Designing a minibinder against a bacterial addiction module protein

Target, addiction module protein: MDFKKAKLNPAAVFKTPQEIVSSQELSREQKLEILQQWEQDAMSMEVAEEEGMPGPQPNLVQPIRDALHALNYWPDTEHSSPSKA

Starting binder: SYRIRRTERIIANAVSVASRALLVADEASDRFLRLAGRFLEAAKRGDAEELRRLLPKIERQARRDGIADTVAVRAMELIYGQQVRLDALRRAQ

Co-folded model of the target and the binder:
Amino acid sequence: MDFKKAKLNPAAVFKTPQEIVSSQELSREQKLEILQQWEQDAMSMEVAEEEGMPGPQPNLVQPIRDALHALNYWPDTEHSSPSKA
Amino acid sequence: SYRIRRTERIIANAVSVASRALLVADEASDRFLRLAGRFLEAAKRGDAEELRRLLPKIERQARRDGIADTVAVRAMELIYGQQVRLDALRRAQ
């Protein structure tokens, strides 16, 4: 598995966030790093959707957060939150 | 204004998403990568006319390459929509 590719573009490597959780090739720290990047990207895309962009997009934010929780990771709210327009 | 600054931030974030996706876009043709590169440079300049011209070509090439539903294409679509919104907000001031 190409960890650099997985971190740069997680959606190109994994079909679902749960695949990361279930991976036997990644350490817990690697799983968290990929999921956090994916969450940041998904949040950026979701904010654009909430501004009334055309067409619905799949919502990956909650599945990514569920995966982080499965790894017993509970991010602090001082980290950037999704904008609520 | 707040709405202008917010829209600028949304565009910058989407440019970052698209740029990183393109770095590892193994299935993309050379033509797709060239079009996407020009698109992202136009986005950095705020050139909505160039974005409007390039986006249909990018979408067509993405369909030919089998990558139309990737994060990179979706981010570029959002960039264009947000740039149109940004220009409208600036005209209203």
């Amino acid at each position: 598995m190409d960890f650099k590719k997985a971190k740069l573009n997680p959606a190109a490597v994994f079909k679902t966030p749960q695949e990361i959780v279930s991976s036997q090739e990644l350490s817990r720290e690697q799983k968290l790093e990929i999921l956090q990047q994916w969450e940041q990207d998904a949040m950026s895309m979701e904010v654009a959707e909430e501004e009334g962009m055309p067409g619905p997009q799949p919502n990956l934010v909650q599945p990514i957060r569920d995966a982080l929780h499965a790894l017993n990771y509970w991010p602090d709210t001082e980290h950037s939150s999704p904008s609520k327009a | 204004s707040y709405r202008i600054r917010r829209t600028e931030r949304i565009i910058a974030n989407a440019v970052s998403v698209a740029s990183r996706a393109l770095l590892v876009a193994d299935e993309a043709s050379d033509r797709f990568l060239r079009l996407a590169g020009r698109f992202l440079e136009a986005a950095k300049r705020g050139d909505a006319e160039e974005l409007r011209r390039l986006l249909p070509k990018i979408e067509r090439q993405a369909r030919r390459d089998g990558i139309a539903d990737t994060v990179a294409v979706r981010a570029m679509e959002l960039i264009y929509g947000q740039q149109v919104r940004l220009d409208a907000l600036r005209r209203a001031q």

The structures and effects below are a structural model's predictions, plausible but untested by experiment.

Mutant 1. Problem: What does N13H+L78M+R85K, in helices 1 and 4, do to the starting binder? Solution: Predicted affinity decreases, so the start remains the working design. H13 gains a hydrogen bond to target D41, but M78 misses the target M53 contact that leucine made. K85 keeps the salt bridge to target E51 without arginine's backbone hydrogen bond. Binder I10 and A75 also lose hold of target A48 and M45, respectively. These losses may outweigh the new bond.

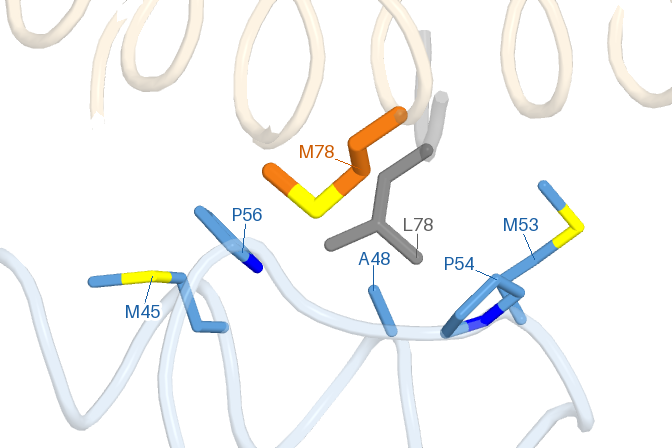
L78M near target M45, A48 and M53, with the old side chain gray, the new one orange and target residues blue. These views use one predicted model apiece and draw its polar contacts as dashes; the text counts only contacts that most of the models share.

Mutant 2. Problem: How does the binder fare with I10R in helix 1? Solution: The swap is expected to enhance affinity and joins the working design. Isoleucine rested against target V47 and A48, whereas arginine only grazes V47. These contacts do not explain the gain, though a positive charge may suit this acidic stretch of the target.

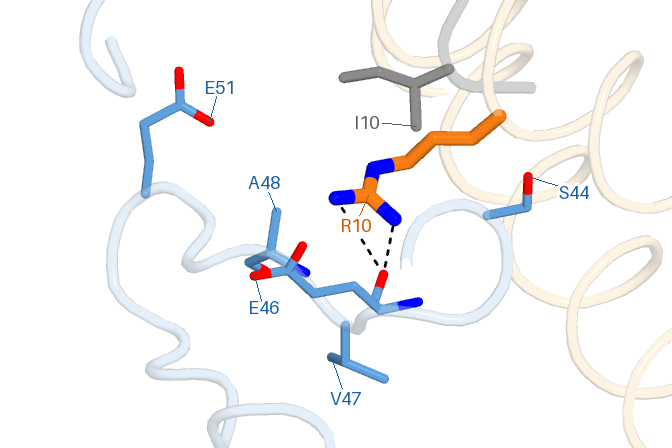
I10R near target E46, V47, A48 and E51.

Mutant 3. Problem: What follows from Y2R, at the start of binder helix 1? Solution: Predicted affinity is essentially unchanged, and the swap is not kept. Neither tyrosine nor arginine makes lasting contact with the target.

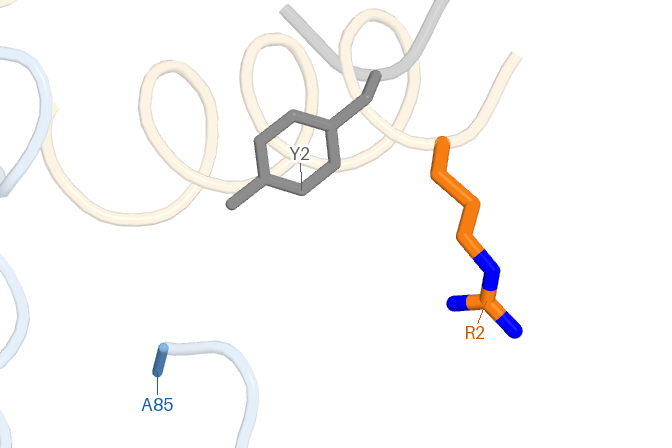
Y2R with target A85.

Mutant 4. Problem: What is the effect of R6N+V17D, both in binder helix 1? Solution: The pair is strongly disfavored by the calculation, which finds no reliable bound arrangement, and is dropped. R6 has no stable contact in the working design, but V17 lies against target D41. Aspartate there would put two negative charges together, making it the likelier culprit.

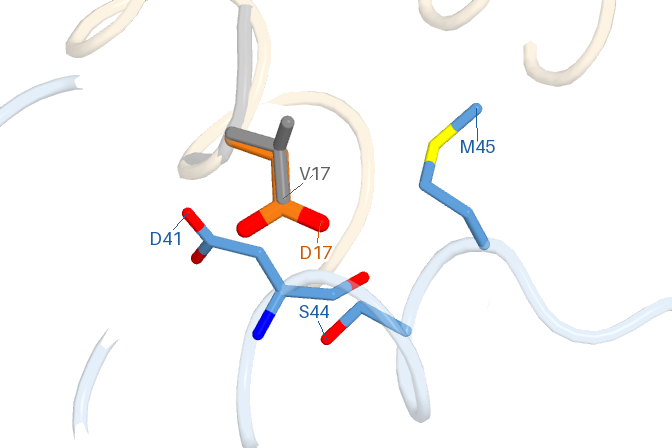
V17D laid onto the earlier design's pose, near target D41, S44 and M45.

Mutant 5. Problem: How does L78T+R85I in binder helix 4 compare with the working design? Solution: It brings a large predicted loss, with the binder's placement uncertain, and is discarded. L78 covered target M45, and R85 formed a salt bridge with target E51. Threonine is shorter and more polar than leucine, and isoleucine has no charge, so both interactions probably suffer.

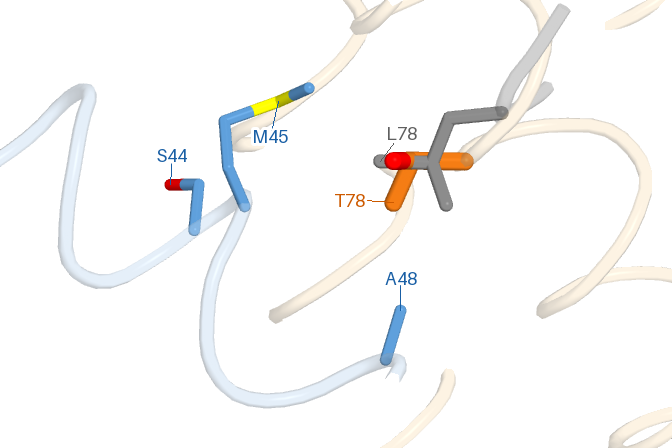
L78T near target S44, M45 and A48.

Mutant 6. Problem: What happens with V17I+A43V+R85K, in binder helices 1, 2 and 4? Solution: Predicted affinity increases, and all three swaps carry forward. I17 keeps valine's contact with target D41 and also reaches target M45. K85 retains the salt bridge to target E51 and lies snugly against that residue. Position 43 has no steady target contact either way. Extra nonpolar contact with M45 is a plausible cause, but no swap is tested alone.

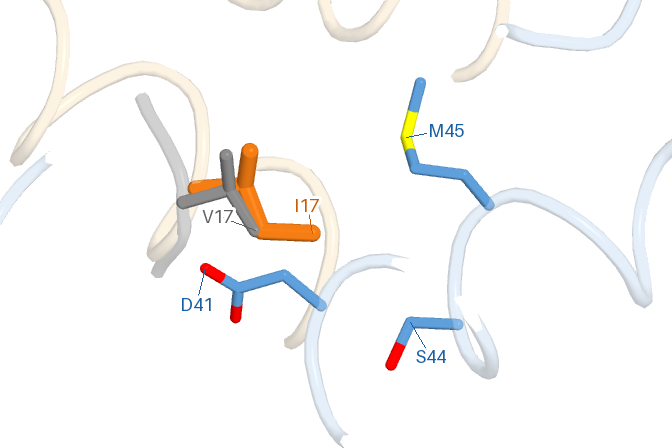
V17I near target D41, S44 and M45.

Mutant 7. Problem: What comes of A14L+V71I, in binder helices 1 and 4? Solution: The calculation favors this mutant, which becomes the working design. L14 reaches target A48, where alanine had no steady contact. V71 only brushed target N9, while I71 settles against target M45. Binder A75 loses its hold on M45, but binder R74 gains one, along with a salt bridge to target E49, and binder Q82 meets A48. Together, the larger side chains seem to cover this nonpolar patch better.

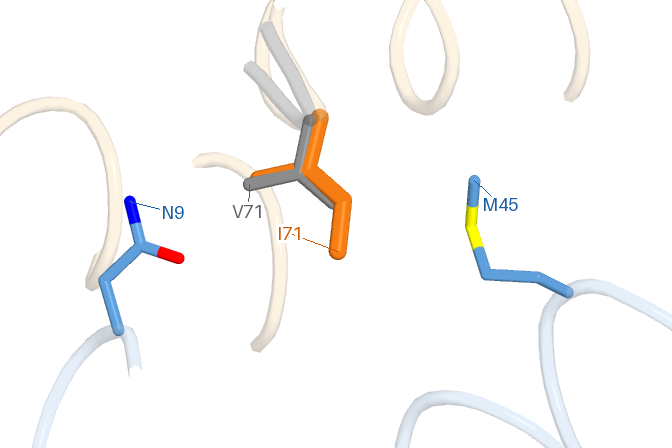
V71I near target N9 and M45.

Mutant 8. Problem: What does the charge reversal E8R do in binder helix 1? Solution: The calculation shows no clear preference, so E8 stays. Neither side chain engages the target. Binder Q82 gains a hydrogen bond to target E51 and binder K85 draws closer to it, without evident benefit.

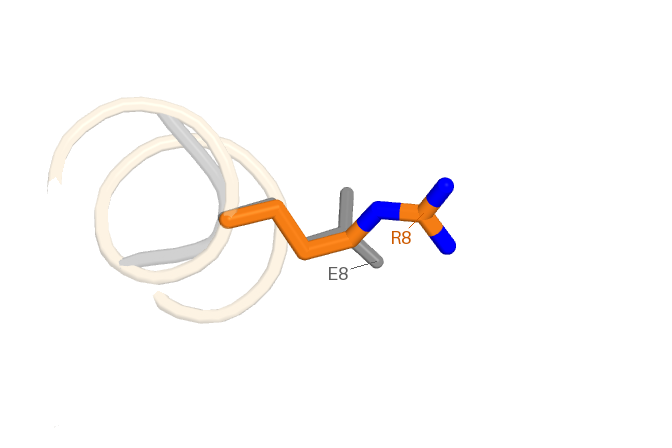
E8R, with no target residue close enough to draw.

Mutant 9. Problem: How does R9S+L51M, in binder helices 1 and 3, affect the design? Solution: Expected affinity holds level, and neither swap is adopted. Both positions lack steady target contacts before and after, which probably explains their tolerance.

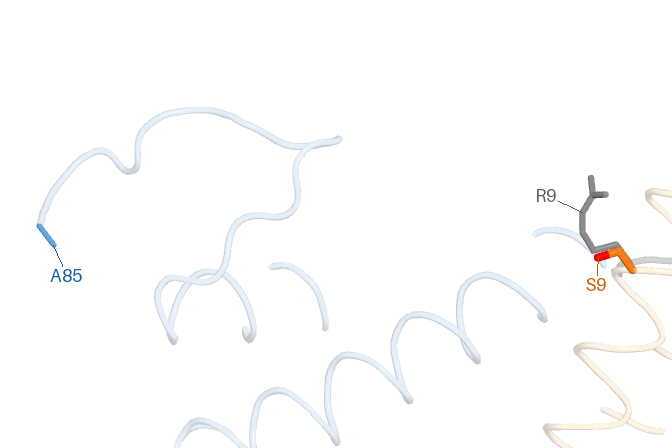
R9S with target A85.

Mutant 10. Problem: What is the result of Q61E in binder helix 3? Solution: There is no clear predicted gain or loss, and Q61 remains. The new negative charge sits away from the interface. Elsewhere, binder K85 again nestles against target E51, to no apparent effect.

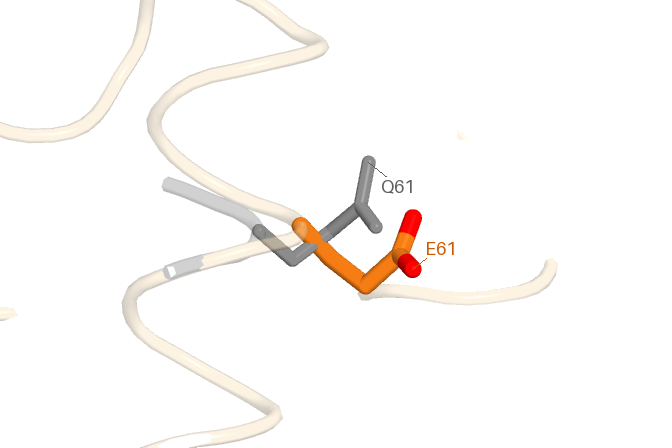
Q61E, with no target residue near enough to show.

Mutant 11. Problem: How does the design respond to R6S+R74F, in binder helices 1 and 4? Solution: The pair is expected to reduce affinity and is set aside. R6 only skimmed target E51, and serine makes no lasting contact. R74 both leaned on target M45 and paired with target E49, whereas phenylalanine cannot form that salt bridge and hardly reaches M45. Binder I71 loses M45 too, although binder L78 gains target M53. The losses around position 74 are the likelier cause.

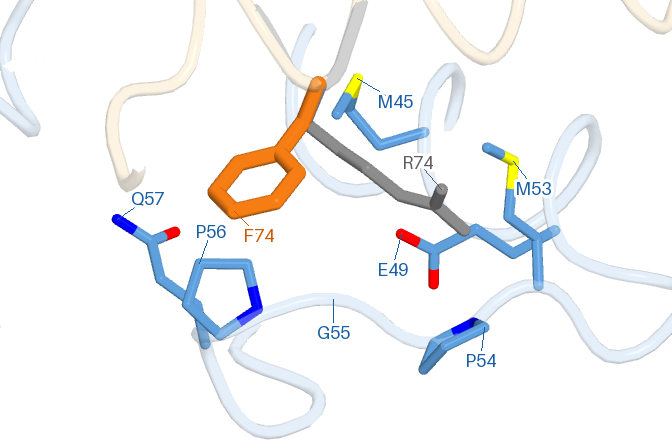
R74F near target M45, E49 and M53.

Mutant 12. Problem: What does R20W+A75V do in binder helices 1 and 4? Solution: Predicted affinity decreases sharply, no dependable complex emerges, and the working design stands. R20 formed a salt bridge with target D41, hydrogen-bonded to the backbone of target L8, and lay against L8 and target Q37. Bulky, uncharged tryptophan is unlikely to reproduce that network. A75 had only a glancing contact with target M45, though crowding by valine cannot be excluded.

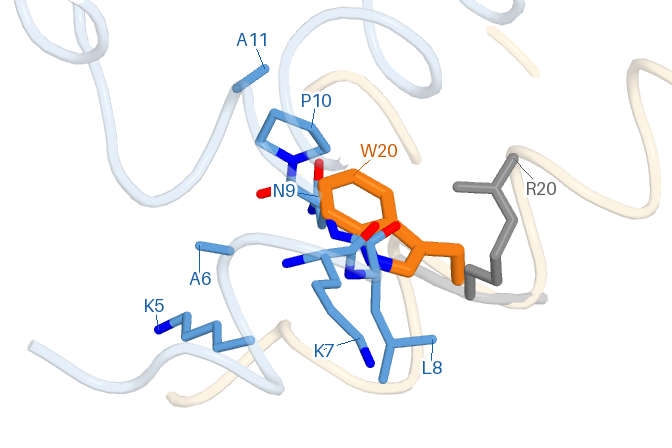
R20W laid onto the earlier design's pose, near target K5, K7, L8 and N9.

Mutant 13. Problem: What happens when R20K+K85R exchanges basic residues in binder helices 1 and 4? Solution: The result is a predicted loss, so neither swap is kept. K20 preserves the salt bridge to target D41 and contact with target L8, but loses the backbone hydrogen bond and target Q37. R85 still pairs with target E51, while binder Q82 slips off target A48. This suggests that position 20 benefits from arginine's longer reach and branched hydrogen-bonding head, beyond charge alone.

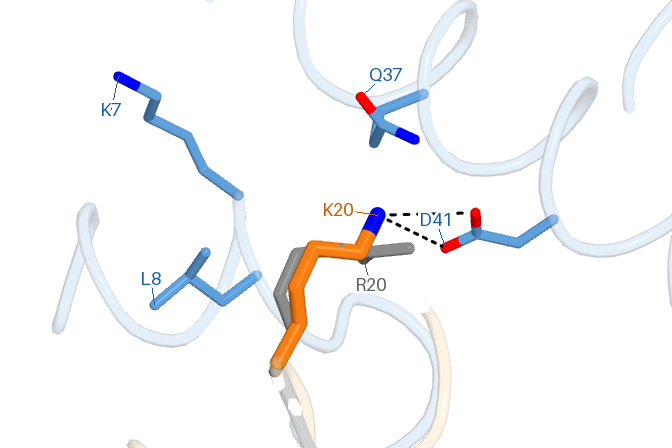
R20K near target K7, L8, Q37 and D41.

Mutant 14. Problem: How does D26E+G81A fare, with one swap in a binder loop and one in helix 4? Solution: Predicted affinity stays about the same, and the pair is left out. E26 keeps aspartate's salt bridge to target K5 but also approaches the like charge of target D2. Neither glycine nor alanine at 81 holds a target contact.

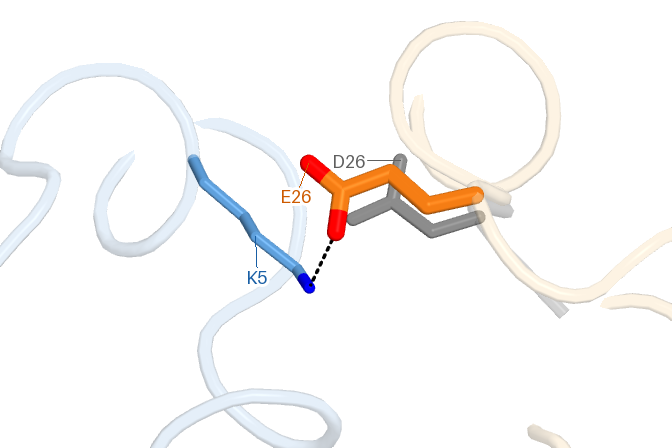
D26E with target K5.

Mutant 15. Problem: What is the effect of G81R in binder helix 4? Solution: The swap is neutral in the calculation and is not carried forward. Arginine forms a salt bridge with target E49, where glycine had no steady contact. Binder R74 already pairs with E49 in the working design, so a second partner may add little.

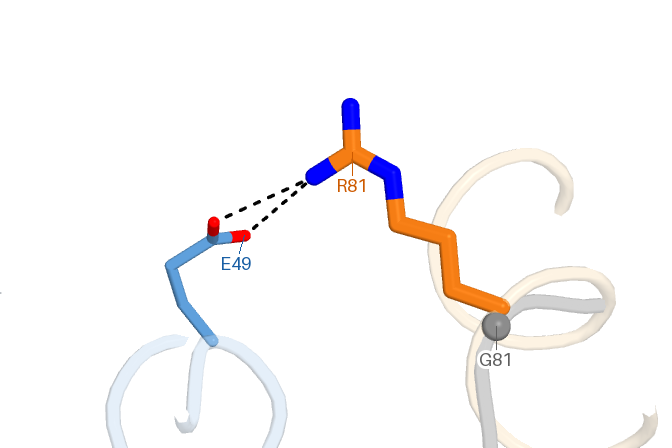
G81R with target E49.

Mutant 16. Problem: What follows from R20I+L78E, in binder helices 1 and 4? Solution: The mutant is expected to reduce affinity greatly, has no trustworthy bound structure, and is dropped. Isoleucine can make neither R20's salt bridge to target D41 nor its hydrogen bond to target L8. L78 lay across target M45, A48 and E49, so glutamate would bring a negative charge onto a nonpolar patch beside another acid. Either swap could account for the loss.

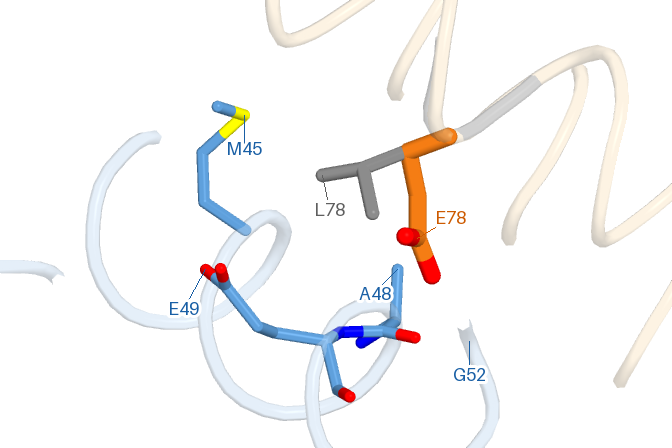
L78E laid onto the earlier design's pose, near target M45, A48 and E49.

The best design overall is mutant 7, which carries I10R+A14L+V17I+A43V+V71I+R85K and shows a large predicted gain over the start. Its interface is modelled with confidence, and here R10 both rests against target V47 and forms a salt bridge with target E51.

Final binder: SYRIRRTERRIANLVSIASRALLVADEASDRFLRLAGRFLEAVKRGDAEELRRLLPKIERQARRDGIADTIAVRAMELIYGQQVKLDALRRAQ

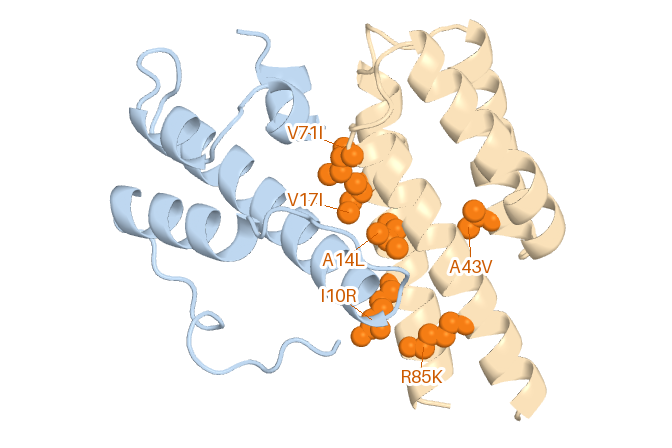
The whole final complex, with the target pale blue, the binder pale orange and side chains that differ from the start as orange spheres.

For this target, the predictions favor a nonpolar center bordered by complementary charges. Binder L14, I17, I71 and L78 supply sizeable aliphatic side chains around target M45 and A48, helped by Q82, while V24 covers target K5 and L8. Around them, the calculation favors arginine at binder position 20 for target D41 and the L8 backbone, at 74 for M45 and E49, and at 10 near V47 and E51. Lysine or arginine at 85 pairs with target E51, and either acidic residue at 26 pairs with target K5.

The predictions argue against replacing binder R20, putting an acid at 17 or 78, shortening L78 to a polar residue, or removing the positive charge at 74 or 85, although each warning comes from mutants with more than one swap. Changes away from the interface, or a second salt bridge to target E49, offer little expected benefit.